Designing a minibinder against 2-amino-4-hydroxy-6-hydroxymethyldihydropteridine diphosphokinase

Our target is 2-amino-4-hydroxy-6-hydroxymethyldihydropteridine diphosphokinase from Bacteria candidate phyla.

Target sequence: MEKIFLLIGTNVGDLKSNLLKAQKYLEKHKVKIIKKSKIYKTKPWGNDNQPDFLNIALEVECNYKPLRLLHTLKKIESSMGRKKTGRRWGPRTIDIDILFYGSQIMKRKDLVIPHKEFYNRPFAIKLLAEIAPDFVPPQSEKQVKNYLKGIDDEGFEIYCD

Starting binder: MSPEEIKQELMEGMTFLQQILGLFDIMDSGDFSPEMQQKFEELLDTLEDPNLSDEEAKKLIFDFMVELQKASGGSNLLEDFAEAVKAN

Computed backbone of the complex, before any changes:
Amino acid sequence: MEKIFLLIGTNVGDLKSNLLKAQKYLEKHKVKIIKKSKIYKTKPWGNDNQPDFLNIALEVECNYKPLRLLHTLKKIESSMGRKKTGRRWGPRTIDIDILFYGSQIMKRKDLVIPHKEFYNRPFAIKLLAEIAPDFVPPQSEKQVKNYLKGIDDEGFEIYCD
Amino acid sequence: MSPEEIKQELMEGMTFLQQILGLFDIMDSGDFSPEMQQKFEELLDTLEDPNLSDEEAKKLIFDFMVELQKASGGSNLLEDFAEAVKAN
């Protein structure tokens, strides 16, 4: 079984409830949750007027190959984000990103696995290191934990409701 | 639109992600034969080849949709596909 790592983020509505609901939808769609990070609160990038995000990283197992997994994740996002939030088409309630699909690499212009922004997002590195510190990303010689030293860890914190 | 006009619009104006999500939308909404469902699964395996260019991948998706339309008895599937792609 390939080790699959997801990042879930939300900044609209009841944030913790959204994270829990997304996890229930994953299980319903045969995406089994193996490990969870702590939940982290992060500031929105480049927009001071957006609410903060809650984020969680997951290790999951499933029988889906990458494209079917992606479609499954988009269906979950659609089920949660197509509902009204004060507009007819509100902002997406949940974002579910594939960080890694084992050692697999996909390089389409608008679909990249491993996630294109993983190394540029300190919180993604932090959260993945919590659940898979010894994971060696494809095309890397270093374990995830070894990327922690270089991150700027200001602007995100463990969420305590 | 003609099939060639649809092909041009999709190849030049739409991304791989838009096209694959549109294809899934079509396959989910239709009641296609087991034979076409199997060909769809084989297409997905081919599309995951890292040596395949975006242009080649989009052409394979379009060619599959042409075959699916022929198998469905001349429906408007190519037009439905183009609309599904644009919605993504």

All the structures and binding outcomes here are computed predictions, and none has been measured.

Mutant 1. We begin with the binder replacements Met1→Ser/Gln18→Glu/Glu48→Asp, and the result ranks lower, so the starting design remains the current lead. Position 1 has no steady contact, and position 18 only grazes target Asp110. In helix 3, however, Glu48 lies against target Pro66, Leu67 and Met106 and hydrogen-bonds to the Leu67 backbone. Aspartate keeps only Met106, making its shorter reach the likeliest cause.

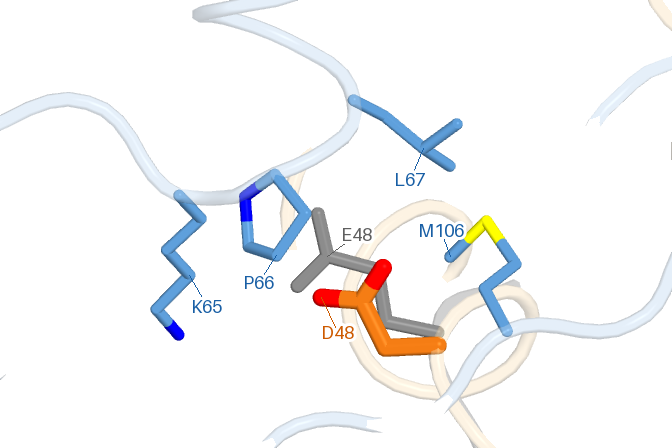
Glu48→Asp, with the old side chain gray, the new one orange and target Lys65, Pro66, Leu67 and Met106 blue. Throughout, dashed lines are the polar contacts of just the one model drawn; only those that persist from model to model count as bonds in the text.

Mutant 2. Ile20→Val, in helix 2, ranks about the same and is not kept. Valine settles against target Leu67, which isoleucine only brushes, but that hydrophobic contact brings no clear advantage.

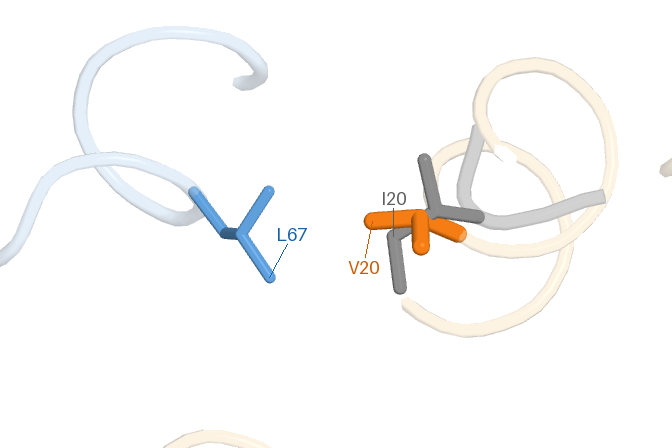
Ile20→Val beside target Leu67.

Mutant 3. Thr15→Lys, in the loop before helix 2, is predicted to be harmless, and the current lead stays. Lysine still touches target Asp110 but loses threonine's hydrogen bond, and the opposite charges form no salt bridge.

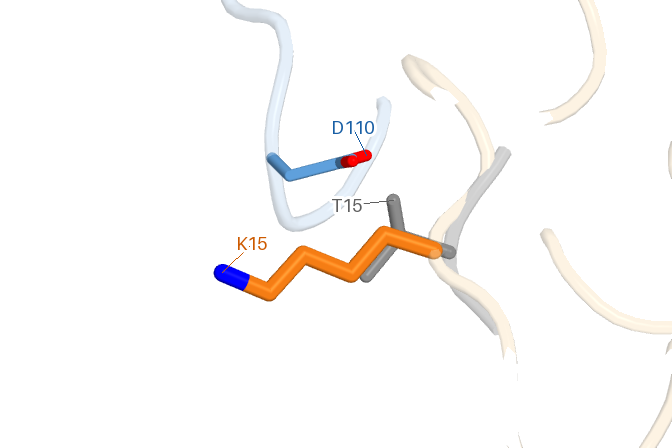
Thr15→Lys beside target Asp110.

Mutant 4. With Asn88→Tyr at its C-terminus, the binder is predicted to bind more tightly and becomes the current lead. Asparagine has no steady contact, and tyrosine only skims target His71 and Lys75. Elsewhere, binder Asp25 and Asp28 gain salt bridges to target Lys75 and Arg68 respectively, and the binder's Ser53 backbone bonds to target Arg108. Meanwhile, binder Glu41 loses its bridge to Arg68, and Glu48 its hydrogen bond. The benefit may therefore be indirect.

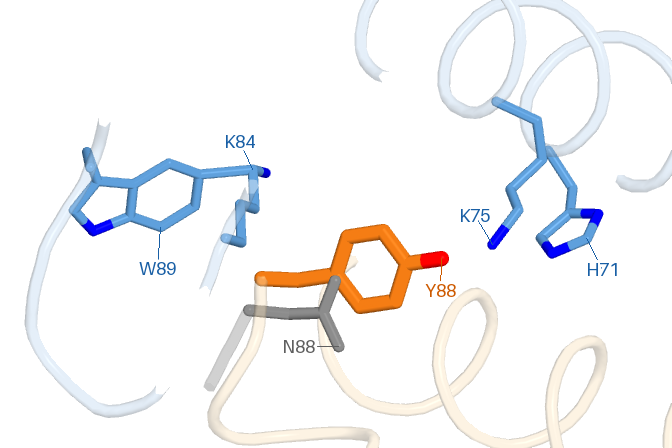
Asn88→Tyr with target His71, Lys75, Lys84 and Trp89.

Mutant 5. On adding Lys7→Leu/Glu41→Gln/Lys86→Leu, the modelled interface improves, and we carry all three forward. Positions 7 and 86, in helices 1 and 5, have no steady contact, while position 41 in helix 3 goes from none to grazing target Lys65. The binder's Phe16 backbone gains a hydrogen bond to target Asp110, and its Leu17 shifts from target Leu70 to Leu111. Target Leu67 exchanges binder Ile20 for Leu47. We cannot credit any single replacement.

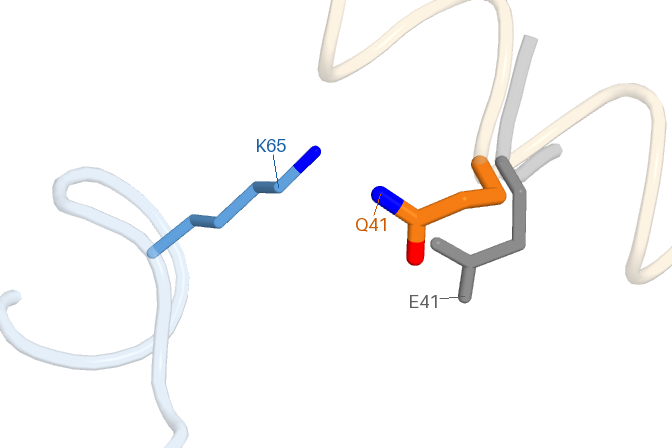
Glu41→Gln beside target Lys65.

Mutant 6. Pro3→Ala/Ile6→Lys/Phe81→Leu leaves the ranking essentially unchanged and is set aside. These positions, in helices 1 and 5, have no lasting target contact before or after.

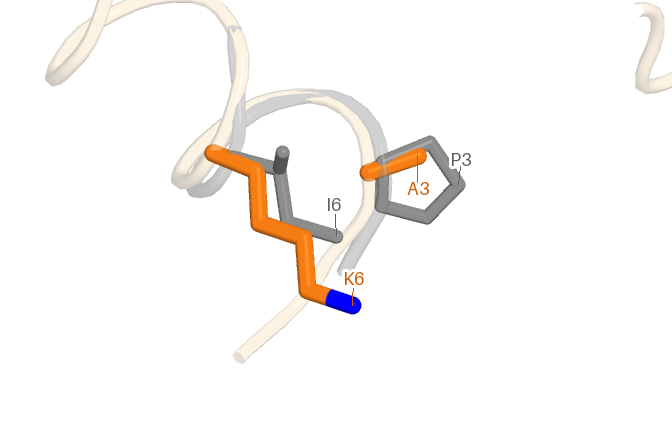
Pro3→Ala/Ile6→Lys, with no target residue close enough to draw.

Mutant 7. Leu17→Val, in helix 2, ranks about level, so leucine stays. Valine trades target Leu111 for Leu70 while keeping both the contact and the backbone hydrogen bond with Asp110. Either aliphatic side chain seems to serve.

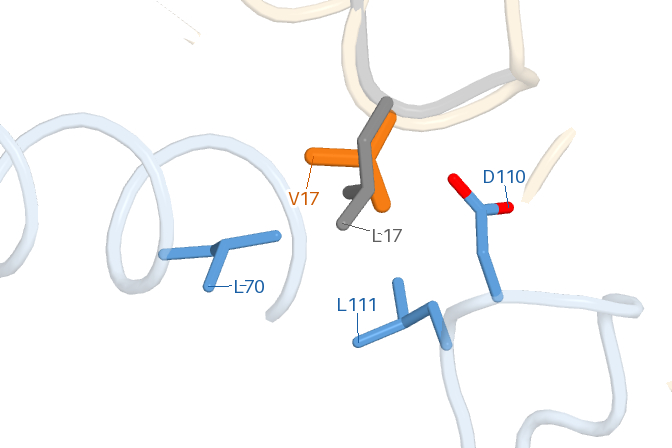
Leu17→Val with target Leu70, Asp110 and Leu111.

Mutant 8. Leu47→Asp, in helix 3, is predicted to be harmful and is dropped. Leucine rests on target Leu67, whereas aspartate gives that up and makes a backbone hydrogen bond to target Arg108. Binder Asp54 also loses its salt bridge with that arginine. This lone replacement suggests that a charge is a poor substitute for hydrophobic packing here.

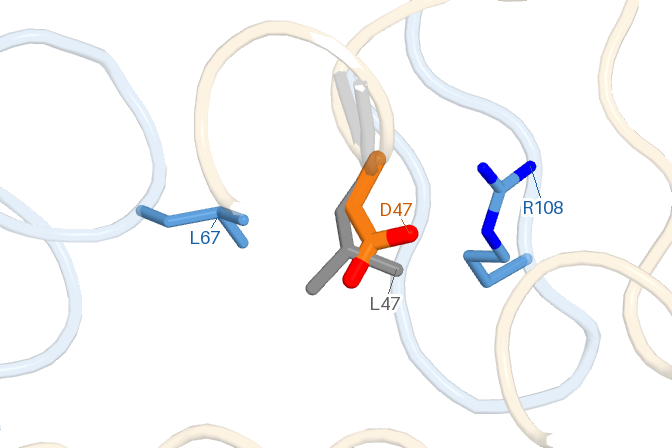
Leu47→Asp with target Leu67 and Arg108.

Mutant 9. Leu47→Asp/Glu48→Phe/Ser53→Glu ranks lower than the current lead, which we retain. Asp47 has no steady contact. Phe48 touches only target Leu67 and cannot make the hydrogen bond to its backbone, which glutamate again provides in the current lead. Loop residue 53 loses its backbone bond to target Arg108. Since Asp47 alone ranks lower, the cost of the other two is uncertain.

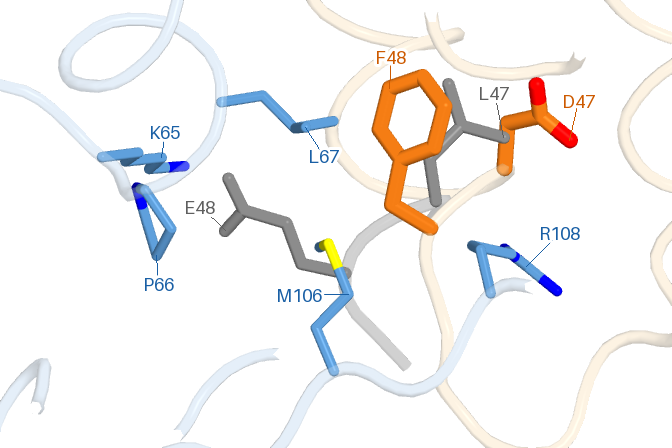
Leu47→Asp/Glu48→Phe with target Lys65, Pro66, Leu67, Met106 and Arg108.

Mutant 10. The Leu17→Phe/Phe40→Met/Glu48→Asn mutant is predicted to bind far more weakly and is discarded. Phe17 keeps target Asp110 but exchanges Leu111 for Leu70 and Lys74, while position 40 in helix 3 has no steady contact. Asn48 preserves the hydrogen bond to target Leu67, yet leaves Pro66 and Met106 for Lys65. Binder Phe16 and Leu47 both come off Leu67, so disturbed hydrophobic packing may explain the drop.

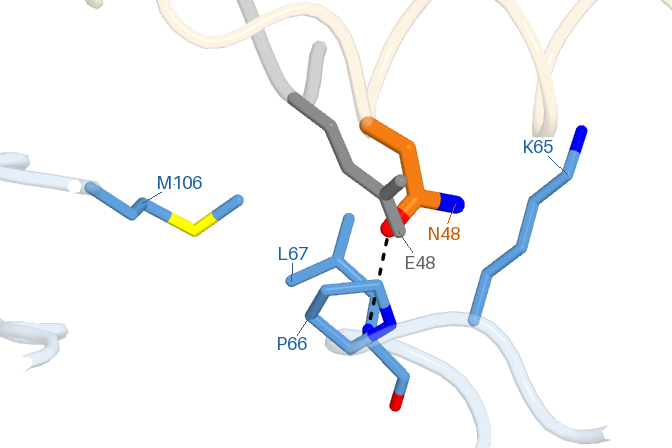
Glu48→Asn with target Lys65, Pro66, Leu67 and Met106.

Mutant 11. Ala87→Asp, in helix 5, is predicted to be harmless but is not adopted. Neither side chain steadily engages the target.

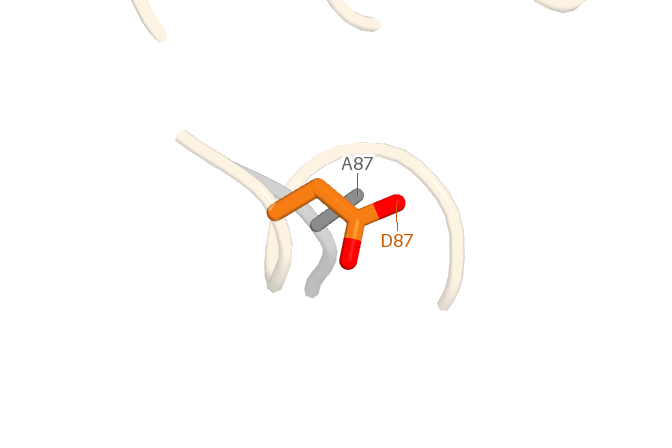
Ala87→Asp, with no target residue near enough to show.

Mutant 12. With Met11→Leu in helix 1, the ranking holds steady, and so does the current lead. Neither residue has a lasting target contact. Target Leu67 loses binder Phe16 and Leu47 but gains binder Leu44, which may compensate.

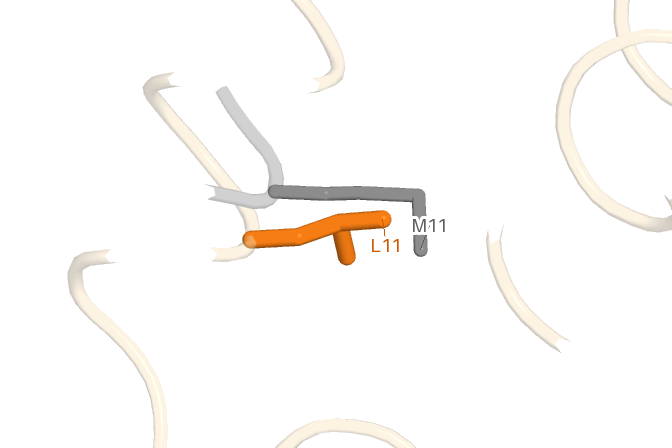
Met11→Leu, with no target residue within drawing range.

Mutant 13. Ile20→Val, now made in the current lead, again ranks about the same and is left behind. Valine once more leans on target Leu67, and binder Tyr88 gains a hydrogen bond to target His71. Added contacts need not mean a higher rank.

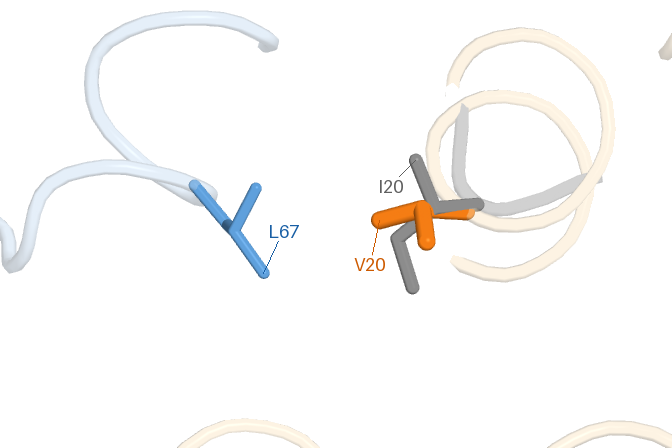
Ile20→Val next to target Leu67.

Mutant 14. With Phe16→His/Leu17→Tyr/Asp54→Glu, the modelled interface deteriorates, and we keep none of them. In helix 2, His16 retains target Arg108 and reaches Leu111, but loses Leu67 and the backbone bond to Asp110. Tyr17 preserves leucine's contacts. In helix 4, Glu54 loses the salt bridge to target Arg108 and brings its negative charge near Asp110. Both lost packing and repulsion could contribute.

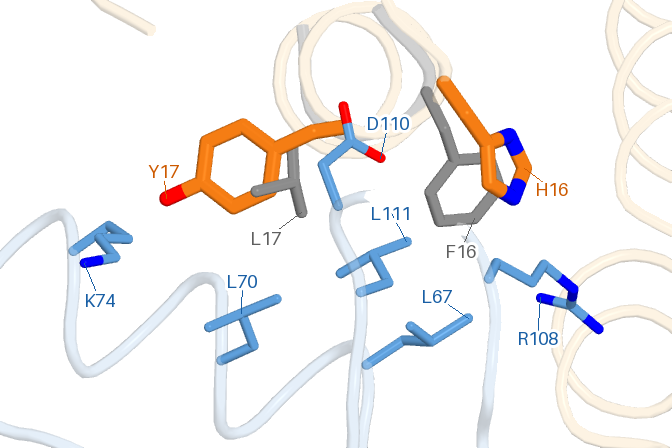
Phe16→His/Leu17→Tyr with target Leu67, Leu70, Lys74, Arg108, Asp110 and Leu111.

Mutant 15. Leu17→Val/Asp28→Tyr/Glu48→Trp ranks lower and is not taken forward. Val17 is neutral alone, which points toward the other two. In helix 2, Tyr28 touches target His71 but turns the Arg68 salt bridge into a hydrogen bond. Trp48 keeps glutamate's packing partners, yet bonds to target Gln104 instead of the Leu67 backbone. Aromatic bulk apparently fails to repay those losses.

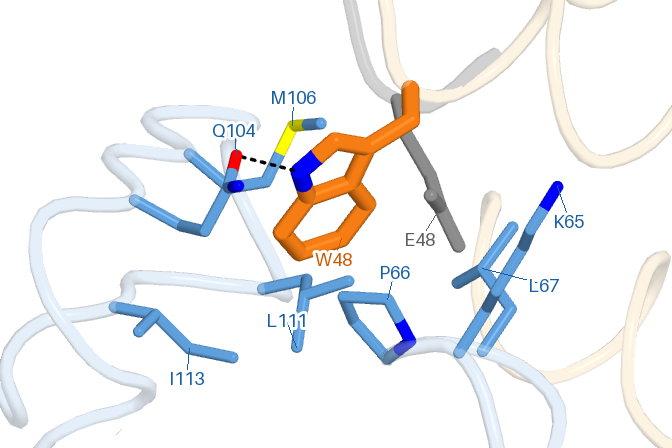
Glu48→Trp among target residues including Pro66, Leu67, Gln104 and Met106.

Mutant 16. Thr15→Lys/Leu21→Tyr/Asp28→Tyr is predicted to be very harmful, so the current lead stands. Lys15 again loses the hydrogen bond to target Asp110, a change tolerated alone. In helix 2, position 21 moves from target His71 to Leu70 and Lys74, while position 28 abandons its bridge to target Arg68 and lies against Lys75 and Ser78. Two bulky rings may force this helix to sit differently.

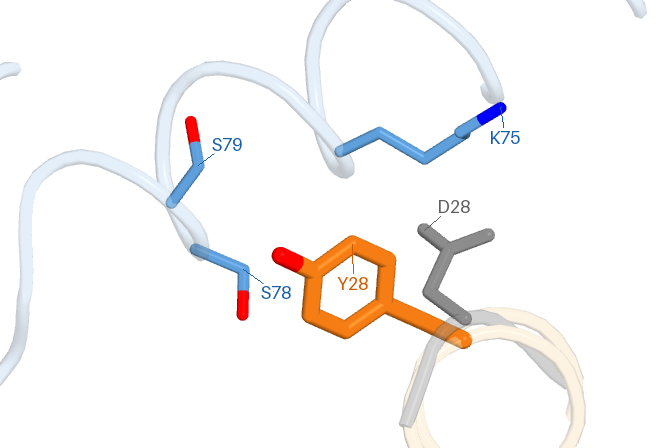
Asp28→Tyr with target Lys75, Ser78 and Ser79, the old binder laid onto the new pose.

Mutant 17. Gly13→Glu, in helix 1, makes no clear difference to the ranking and is not retained. Like glycine, glutamate finds no steady partner on the target.

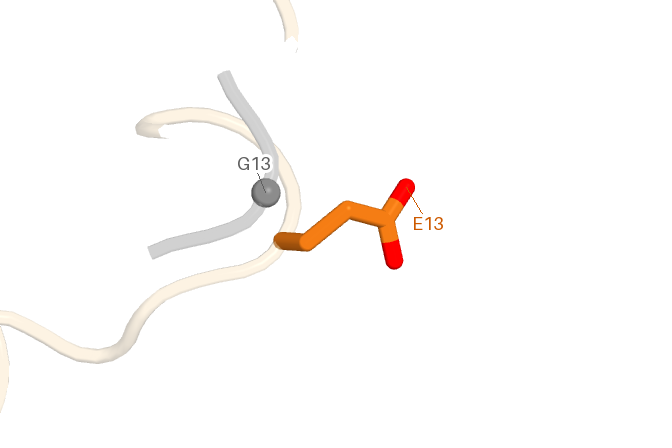
Gly13→Glu, with no target residue close enough to appear.

Mutant 18. Asp25→Glu/Asp45→Ser/Asp54→Ile ranks far lower and is rejected. Glu25 in helix 2 keeps the hydrogen bond to target His71 and the salt bridge to Lys75. Ser45 in helix 3 loses the bridge to target Lys65. Ile54 touches target Lys109 but loses both the bond to its backbone and the Arg108 bridge. Removing two acids from this basic surface is the likely cause, though we cannot separate their effects.

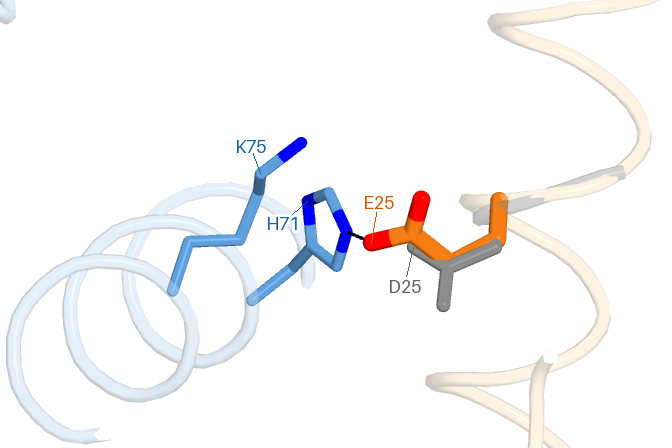
Asp25→Glu with target His71 and Lys75.

The best design overall is mutant 5, carrying Lys7→Leu/Glu41→Gln/Lys86→Leu/Asn88→Tyr. It is predicted to bind more tightly than the start, and its interface is modelled with confidence.

Final binder: MSPEEILQELMEGMTFLQQILGLFDIMDSGDFSPEMQQKFQELLDTLEDPNLSDEEAKKLIFDFMVELQKASGGSNLLEDFAEAVLAY

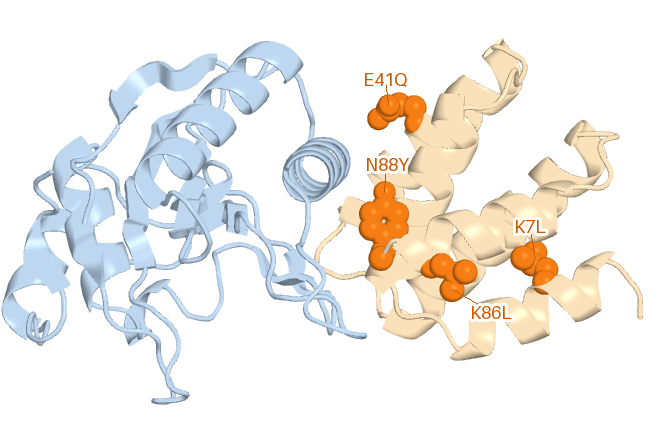
The whole final complex, with the target pale blue, the binder pale orange and side chains that differ from the start as orange spheres.

So what does this target want? The predictions favor a hydrophobic centre, with binder Phe16, Phe24 and Leu47 around target Leu67, binder Leu21 against target His71, and leucine or valine at position 17. Around it they favor acids: binder Asp25, Asp28, Asp45 and Asp54 pair with target Lys75, Arg68, Lys65 and Arg108 respectively. The binder backbone at 49, 52 and 53 also holds Arg108, while residues 15 to 17 hydrogen-bond to target Asp110. At binder position 48, only glutamate among the residues tried combines broad packing with the bond to the target's Leu67 backbone, although every alternative comes with other replacements. Tyr88 is favored too, as are Leu7, Gln41 and Leu86 as a group, despite little direct contact.

The predictions argue most directly against aspartate at binder position 47. On the less certain evidence of combined replacements, they also discourage changing Phe16, Glu48 or Asp54, removing the acid at 45, and placing bulky rings at 21 and 28.